# Fitting a nanobody to the helical face of a DUF721 protein

The surface this nanobody covers is a helical face of a bacterial DUF721 domain-containing protein. It combines leucines, a tryptophan and other nonpolar residues with lysines, an arginine and a glutamate.

Target sequence: MSNKARSGRFRTLGEAAKNLLDARLGSKLKDYEAVQAWPDAAGPKIASRCVALGIKSDILYVTVPTKVWFTELKALKKKLILNVNQRVGREVIKDIKFITGSSKRKQ

Starting nanobody (VHH): DVQLQASGGGSVQAGGSLRLSCVASQNIYDFPFVGWYRQVPGSQRERVALIAGNEIDYAGSVEGRFTISRDNAKNSIYLQMNNLKPEDSAVYYCRALDDEAYWGQGTQVTVSS

The two are predicted to dock like this:
Amino acid sequence: MSNKARSGRFRTLGEAAKNLLDARLGSKLKDYEAVQAWPDAAGPKIASRCVALGIKSDILYVTVPTKVWFTELKALKKKLILNVNQRVGREVIKDIKFITGSSKRKQ
Amino acid sequence: DVQLQASGGGSVQAGGSLRLSCVASQNIYDFPFVGWYRQVPGSQRERVALIAGNEIDYAGSVEGRFTISRDNAKNSIYLQMNNLKPEDSAVYYCRALDDEAYWGQGTQVTVSS
Repeated sequence: MSNKARSGRFRTLGEAAKNLLDARLGSKLKDYEAVQAWPDAAGPKIASRCVALGIKSDILYVTVPTKVWFTELKALKKKLILNVNQRVGREVIKDIKFITGSSKRKQ
Repeated sequence: DVQLQASGGGSVQAGGSLRLSCVASQNIYDFPFVGWYRQVPGSQRERVALIAGNEIDYAGSVEGRFTISRDNAKNSIYLQMNNLKPEDSAVYYCRALDDEAYWGQGTQVTVSS
């Protein structure tokens, strides 16, 4: 029986559970930080109409009001990724996906 | 309504420069997007240069050669086009986008070898 299978395995399972918890808390922190950084990263003219929803697999999901906005923002994706990460102070996203929505604010 | 008037087009030889101007009838400094587009007959309009908030983006084919700028006091958007190539020949349009898109009338740019 290997040393890993005895008390080491129970300690290893405890370490695995702690590592999973730490990874989940880290994922929640990245999500919070990216969403909070979005308005300043995009600026008020864009952020007033494009809402950051959160991170999945290092991708920030952001709503856009129309297909025309989607087209324009897609061209800015690389710069917006850099702006979000710069405001957080570390790389928390690798990509942004824009989701077209129908929600409109008072016009 | 916002009316946009583009001007500054013309004919030049390859390697030459042109400066396009677009004057708005109203204040457009709060518009989220302002930019320049171009179209050759039989093709869709393609974006050339965009100011989006505080960011600027260029089509890859013009990056390093074209510069978009804005003068809020004059309600104007500019496109400085350097090292022009025959492939840049097109009708150039300015656009301001908020909830609605406002297009200028085109100005022809023709680049000959």

Residues are numbered sequentially along each chain, not by an antibody scheme. Every structure and every effect on binding described here comes from computation, not from experiment. Each variant is built on and compared with the baseline, the best design up to that point.

## Y29N/F31I/G53Y

In the binder's CDR1, the backbone of Tyr29 hydrogen-bonds to target Lys45, which Phe31 grazes. Gly53 in CDR2 just reaches target Ile46. Suppose Y29N/F31I/G53Y were introduced. What would happen to binding?

Result: It would probably weaken, so the starting design remains the baseline. Tyr53 rests against target Ala42, Gly43 and Pro44, but Asn29 lacks the hydrogen bond and Ile31 makes no lasting contact. Disturbing CDR1 may outweigh the added packing, though the substitutions cannot be judged separately.

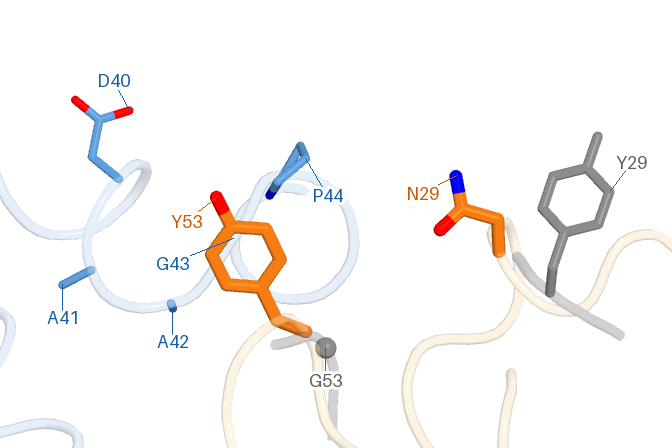
G53Y and Y29N with target residues Asp40 to Pro44, showing old side chains in gray, new ones in orange and the target's in blue. These views use one predicted model apiece and draw its polar contacts as dashes; the text counts only contacts that most of the models share.

## D57N

Asp57 in CDR2 lies against target Leu76 and forms a salt bridge with Lys79. In which direction does D57N shift affinity?

Result: Neither; predicted affinity is about the same, and the baseline stands. Asn57 keeps the Leu76 contact without the salt bridge, suggesting that this charge pair contributes little.

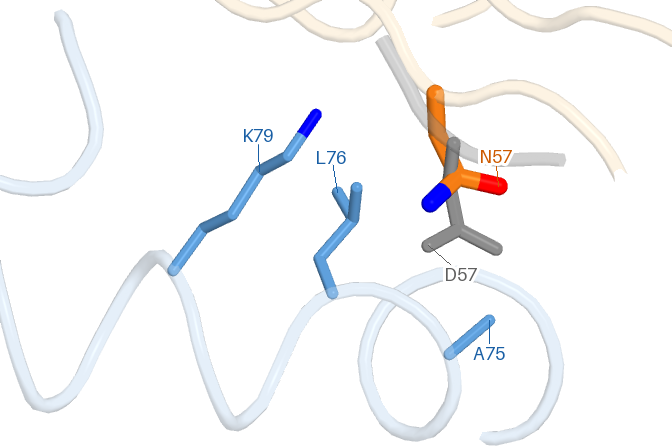
D57N beside target Ala75, Leu76 and Lys79.

## D30S/D57P/L97R

Binder Asp30 grazes target Lys45, Asp57 meets target Leu76 and Lys79, and Leu97 in CDR3 sits on target Val68. What does D30S/D57P/L97R do to affinity?

Result: It lowers predicted affinity sharply and is dropped. The binder cannot be placed reliably, so contacts offer no explanation. Proline may strain CDR2, or arginine may suit the nonpolar Val68 poorly.

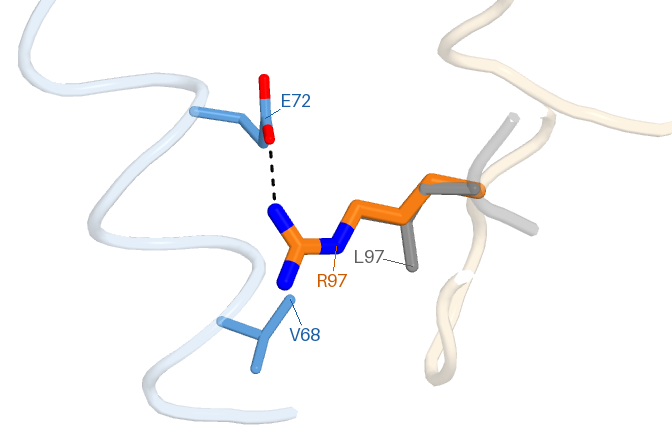
L97R with target Val68 and Glu72.

## E55L

Glu55 in CDR2 leans on target Lys79 and hydrogen-bonds to Asn83. Suppose the binder carried E55L. How would binding respond?

Result: It would likely improve, and E55L enters the baseline. Leu55 gives up the hydrogen bond and nestles among target Leu76, Lys79 and Leu80. Covering these leucines with a nonpolar side chain is probably worth more than the polar contact.

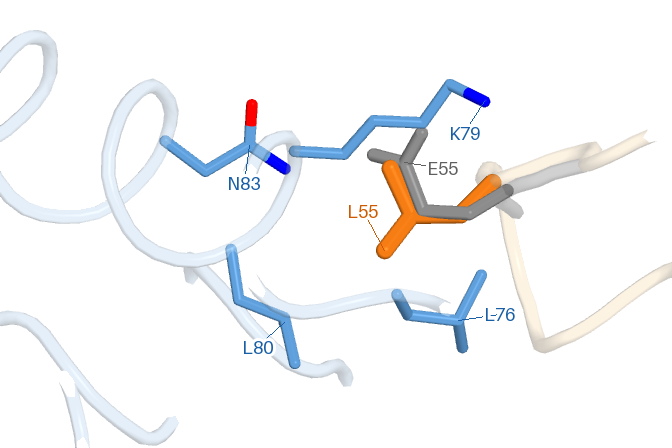
E55L among target Leu76, Lys79, Leu80 and Asn83.

## P32F/D57I/D98W

Pro32 in CDR1 contacts target Lys45 and Trp69, and Asp57 meets target Leu76 and Lys79. In CDR3, the backbone of Asp98 hydrogen-bonds to Trp69. Which way does P32F/D57I/D98W move affinity?

Result: Downward; affinity likely drops steeply, and the baseline is kept. Phe32 adds contact with target Arg49, and Ile57 lies on target Ala75 and Leu76. However, Trp98 loses the backbone bond and binder Leu55 leaves target Leu80. The two large rings may crowd the area around Trp69.

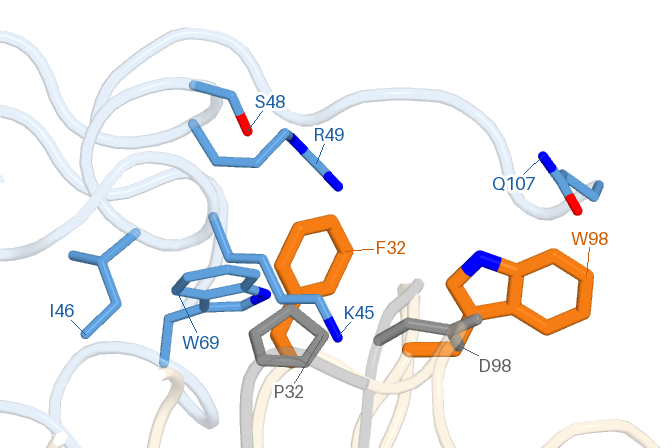
P32F and D98W near target Lys45, Arg49 and Trp69.

## F33Y/L97F/D98Q

Phe33 in CDR1 sits among target Ile46, Trp69, Glu72 and Leu73. Binder Leu97 covers target Val68, and the Asp98 backbone bonds to Trp69. What does F33Y/L97F/D98Q do to affinity?

Result: It greatly reduces computed affinity and is discarded. No dependable arrangement of the complex emerges. A buried hydroxyl at 33 or excess bulk at 97 could be responsible, but both are conjecture.

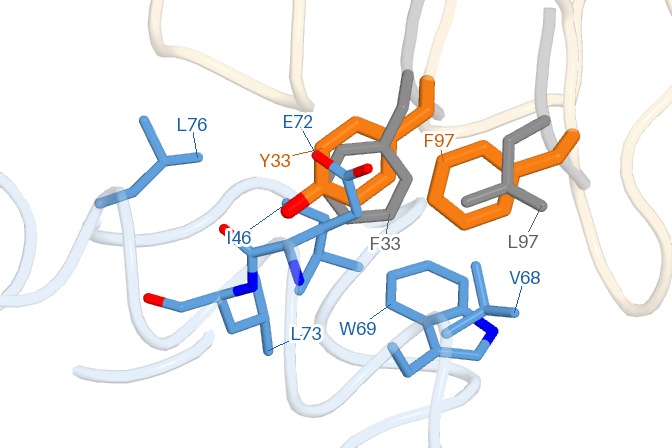
F33Y and L97F with target Ile46, Val68, Trp69, Glu72 and Leu73.

## A52S

Ala52 in CDR2 only brushes target Ile46 and Leu76. If A52S were introduced, what would happen to binding?

Result: Probably little change at all, and Ala52 stays. Ser52 brushes the same residues, although binder Asp57 slips off Leu76. Either small side chain seems to fit here.

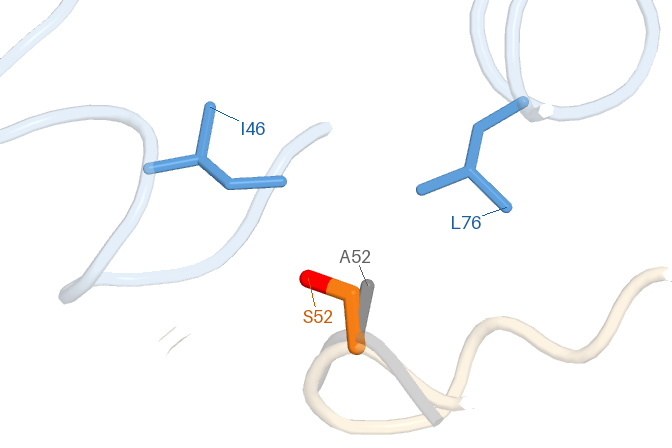
A52S beside target Ile46 and Leu76.

## D30G/F31M/D98M

Binder Asp30 and Phe31 lightly touch target Lys45, while the Asp98 backbone bonds to target Trp69. In which direction does D30G/F31M/D98M shift affinity?

Result: Downward; affinity likely falls, so the baseline is unchanged. All three new residues keep the old contacts, but binder Tyr29 loses its backbone bond to Lys45. The cost may be indirect, perhaps a looser CDR1.

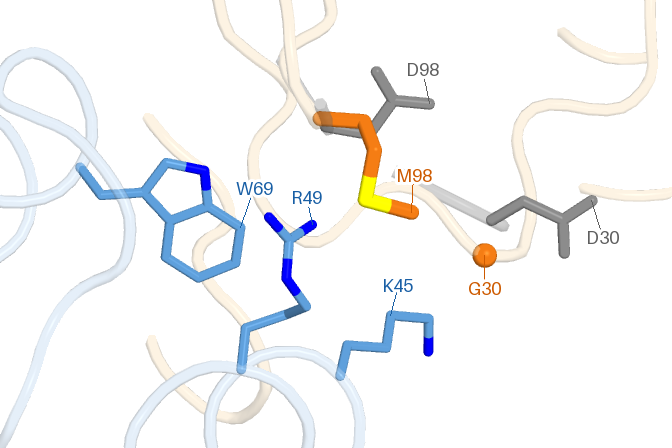
D98M and D30G with target Lys45, Arg49 and Trp69.

## L97I/D98G/E100N

In CDR3, Leu97 rests on target Val68, the Asp98 backbone bonds to target Trp69, and Glu100 has no consistent partner. What does L97I/D98G/E100N do to affinity?

Result: It raises predicted affinity, and all three substitutions join the baseline. Ile97 reaches target Glu72 as well as Val68, Gly98 preserves the backbone bond, and Asn100 stays unengaged. Isoleucine's branching or glycine's flexibility may help the loop settle, but no single substitution can take the credit.

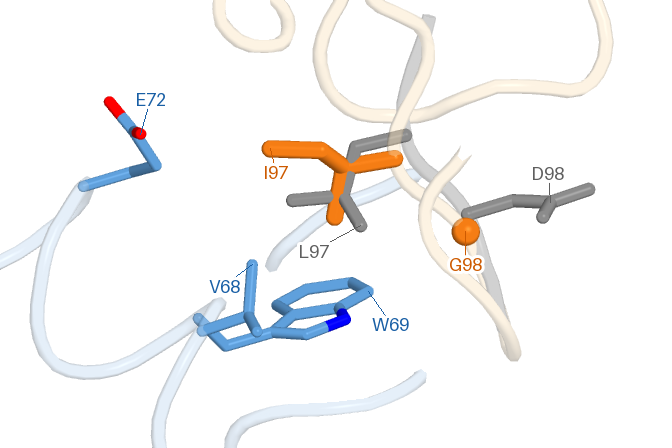
L97I and D98G against target Val68, Trp69 and Glu72.

## L55R

In this baseline, binder Leu55 lies against target Leu80. Suppose L55R were introduced. What would become of binding?

Result: It would probably weaken greatly, so leucine stays. Arg55 leaves Leu80, touching target Asn83 and hydrogen-bonding to the backbone of Ala41. Polar contacts again seem a poor exchange for nonpolar packing, and a positive charge near target Lys79 may add to the cost.

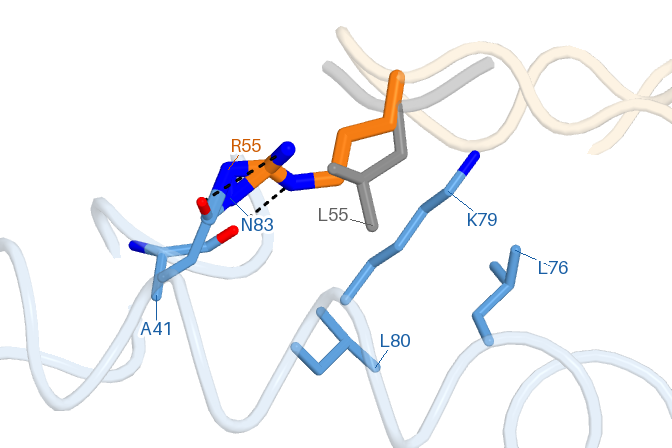
L55R with target Ala41, Leu76, Lys79, Leu80 and Asn83.

## P32A/D57Y

Binder Pro32 contacts target Lys45 and Trp69, while Asp57 touches target Leu76 and pairs with Lys79. Which way does P32A/D57Y move affinity?

Result: Upward; affinity likely rises, and both substitutions are carried forward. Ala32 keeps Trp69, and Tyr57 lies on target Ala75. Binder Phe33 now reaches Leu76, while framework Arg47 presses against target Glu72 and bonds to the backbone of Thr71. The pair may seat the center of the interface more snugly, though their shares are unknown.

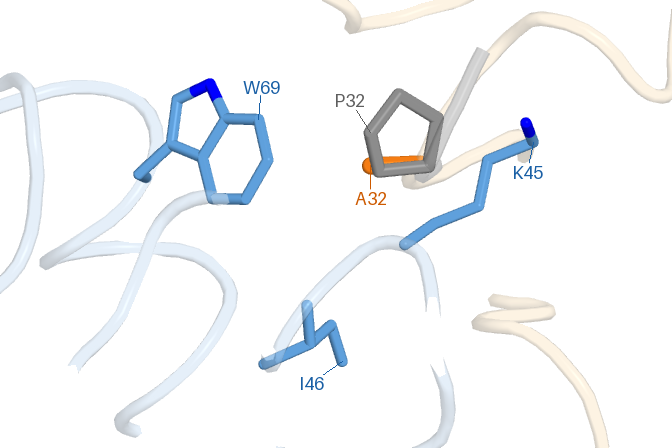
P32A near target Lys45, Ile46 and Trp69.

## F33L/L50F

Binder Phe33 is surrounded by target Ile46, Trp69, Glu72, Leu73 and Leu76. Leu50 in CDR2 also meets Leu76. What does F33L/L50F do to affinity?

Result: It lowers modelled affinity by a wide margin and is set aside. Leu33 retains only Trp69 and Glu72, and Phe50 contacts Glu72 instead of Leu76. Leucine probably underfills the space the ring occupies, although added bulk at 50 could also matter.

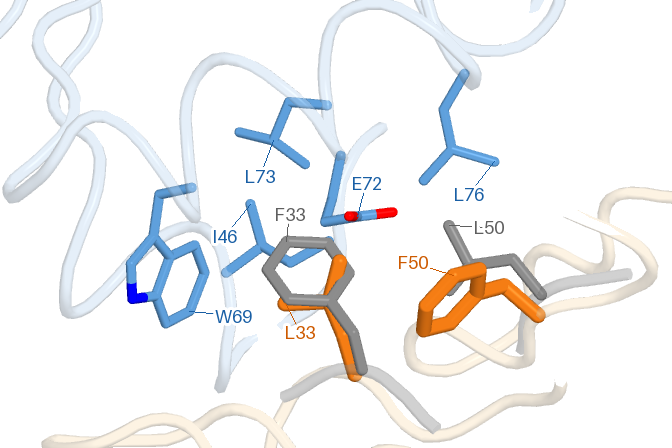
F33L and L50F among target Ile46, Trp69, Glu72, Leu73 and Leu76.

## D30N/Y57F

Binder Asp30 skims target Lys45, and Tyr57 covers target Ala75. Suppose the binder carried D30N/Y57F. What would happen to binding?

Result: Probably very little, and the baseline holds. Asn30 and Phe57 keep those contacts, and binder Tyr29 settles against Lys45. The hydroxyl of Tyr57 appears dispensable.

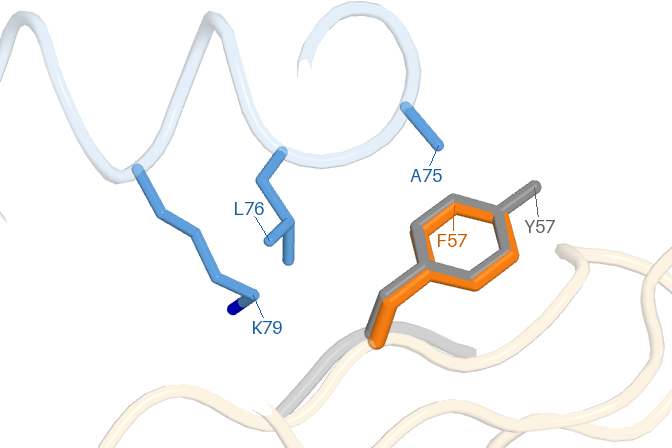
Y57F beside target Ala75, Leu76 and Lys79.

## R95I

Arg95 in CDR3 forms a salt bridge with target Glu72. In which direction does R95I shift affinity?

Result: Downward; affinity likely drops, so Arg95 is retained. Ile95 makes no sustained contact, and gains elsewhere, including binder Tyr29 with target Lys45, do not compensate. Arginine's length and fit may matter alongside its charge, so the lost bridge need not be the whole cause.

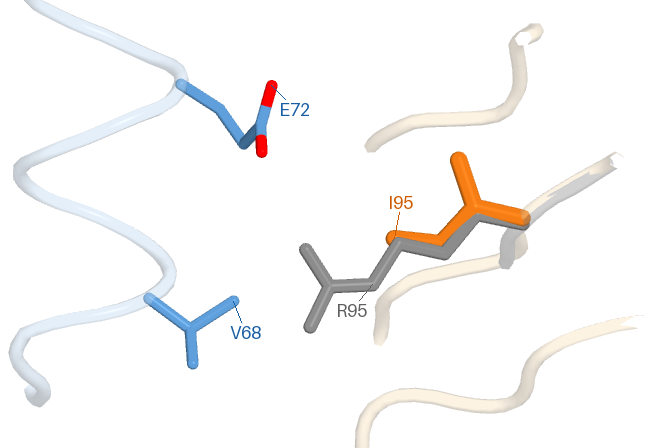
R95I with target Val68 and Glu72.

## L50V

Binder Leu50 rests against target Leu76. What does L50V do to affinity?

Result: Nothing meaningful; predicted affinity holds steady, and Leu50 stays. Val50 only grazes target Glu72, suggesting that a smaller side chain is tolerated. Binder Arg95 also loses its salt bridge here without evident cost, so that bridge alone does not explain the R95I outcome.

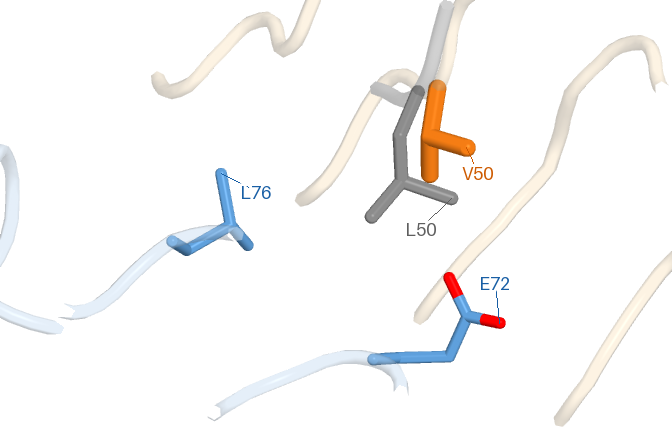
L50V near target Glu72 and Leu76.

## F31G/F33Y/L55V

Binder Phe31 brushes target Lys45, Phe33 fills the hollow by target Trp69, and Leu55 covers target Leu76 and Leu80. If F31G/F33Y/L55V were introduced, how would binding respond?

Result: It would probably weaken severely, leaving the baseline in place. Tyr33 hydrogen-bonds to target Glu72 but loses Ile46, Leu73 and Leu76. Val55 trades Leu76 for target Lys79, and Gly31 still brushes Lys45. New polar contacts, including a salt bridge from binder Asp30 to target Arg49, apparently cannot replace the lost packing.

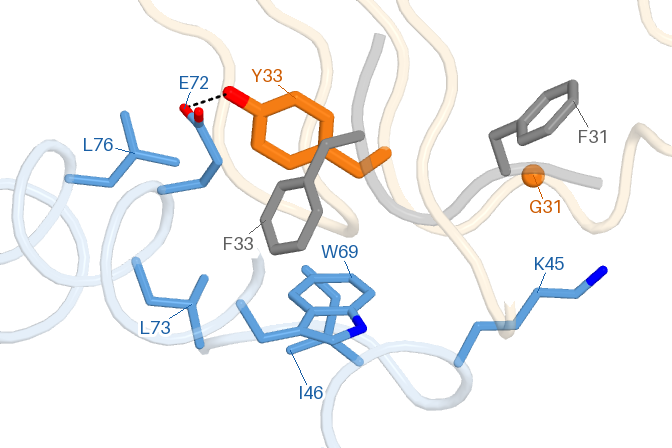
F33Y and F31G with target Lys45, Ile46, Trp69, Glu72, Leu73 and Leu76.

## Y29W

Binder Tyr29 makes only glancing contact with target Lys45 in this baseline. Which way does Y29W move affinity?

Result: Neither way; affinity is likely unchanged, and Tyr29 remains. Trp29 bonds to Lys45 through its backbone, but the larger ring seems to find nothing to cover.

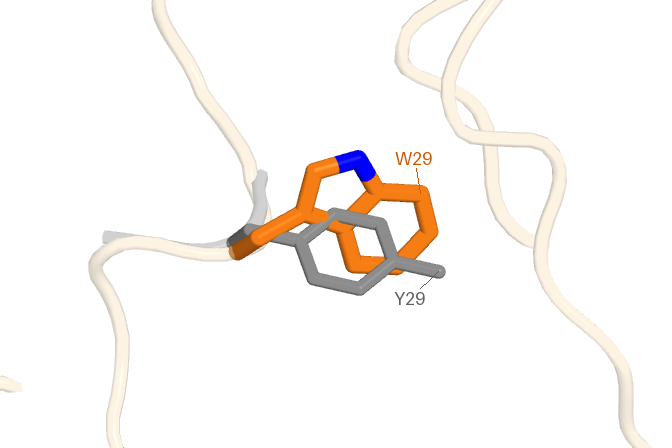
Y29W, with no target residue near enough to be drawn.

## F31V/L50F/D99T

Binder Phe31 skims target Lys45, Leu50 meets target Leu76, and Asp99 in CDR3 forms a salt bridge with target Arg49. What does F31V/L50F/D99T do to affinity?

Result: It cuts expected affinity sharply and is not kept. Val31 still skims Lys45, while Thr99 loses the bridge. Phe50 spreads over target Glu72, Ala75 and Leu76, as binder Phe33 and Arg47 lose their packing on Leu76 and Glu72, respectively. Crowding by the ring, the missing charge pair or both may be responsible.

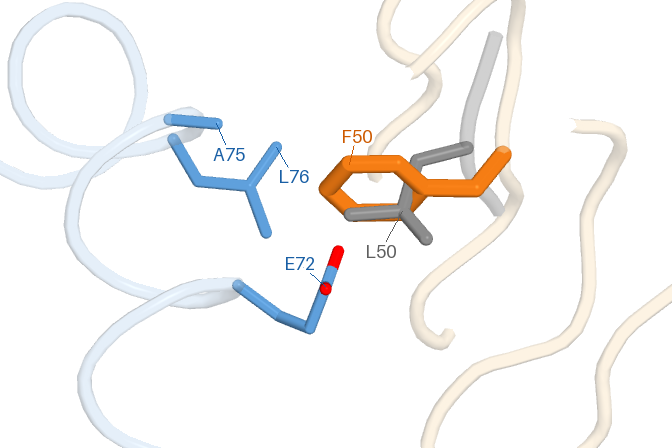
L50F against target Glu72, Ala75 and Leu76.

## A32W/L55T

Binder Ala32 touches target Trp69, and Leu55 lies across target Leu76 and Leu80. Suppose A32W/L55T were introduced. What would happen to binding?

Result: It would probably become far weaker, and the baseline stands. The binder's placement is too uncertain to read contacts from. Tryptophan may be too large for position 32, and threonine too short and polar for 55.

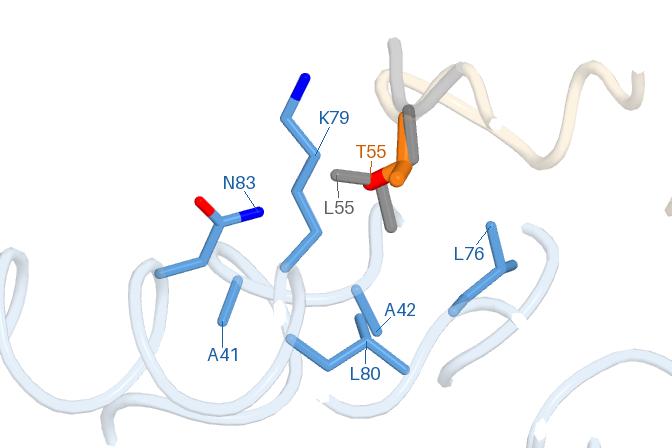
L55T with target Ala41, Leu76, Lys79, Leu80 and Asn83.

## The final design

The best design carries P32A/E55L/D57Y/L97I/D98G/E100N. It is predicted to bind far better than the starting nanobody, and its interface is modelled with confidence.

Final sequence: DVQLQASGGGSVQAGGSLRLSCVASQNIYDFAFVGWYRQVPGSQRERVALIAGNLIYYAGSVEGRFTISRDNAKNSIYLQMNNLKPEDSAVYYCRAIGDNAYWGQGTQVTVSS

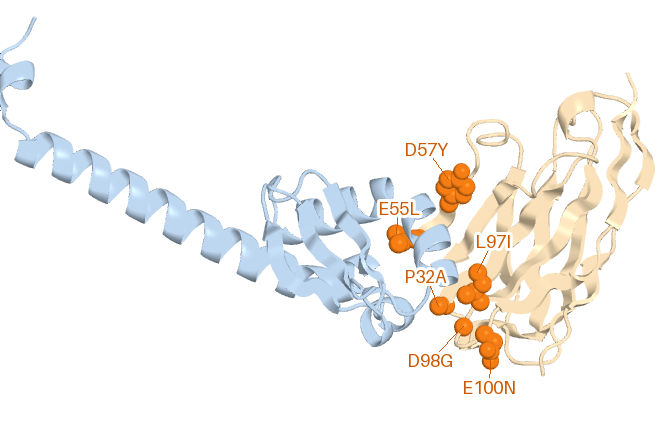
The final complex, with the target in pale blue, the binder in pale orange and side chains that differ from the start as orange spheres.

## What this target wants from a binder

The predictions favor well-fitted nonpolar packing. Binder Phe33 fills the hollow formed by target Ile46, Trp69, Glu72, Leu73 and Leu76, and every variant replacing it fares far worse, though always alongside other substitutions. The clearest evidence concerns binder position 55, where leucine covers target Leu76 and Leu80 and outperforms both glutamate and arginine.

Around this core, the favored binder combines a small Ala32 with an aromatic ring at 57 over target Ala75. It also places Ile97 on target Val68, beside a Gly98 whose backbone bonds to target Trp69. These preferences come from grouped substitutions.

The favored polar contacts center on target Glu72, met by binder Tyr37, Arg47 and Arg95, while binder Asp99 pairs with target Arg49. Of these, only Arg95 is tested alone, and it is preferred to isoleucine. A salt bridge to target Lys79 appears optional, and conservative changes at binder positions 29, 30 and 52 make little predicted difference.

The predictions favor keeping binder position 50 aliphatic, as leucine or valine. They argue against large rings at 32 or 50, tyrosine or leucine at 33, and charged side chains at 55. On this surface, a new hydrogen bond does not seem to repay the loss of packing on the target's leucines.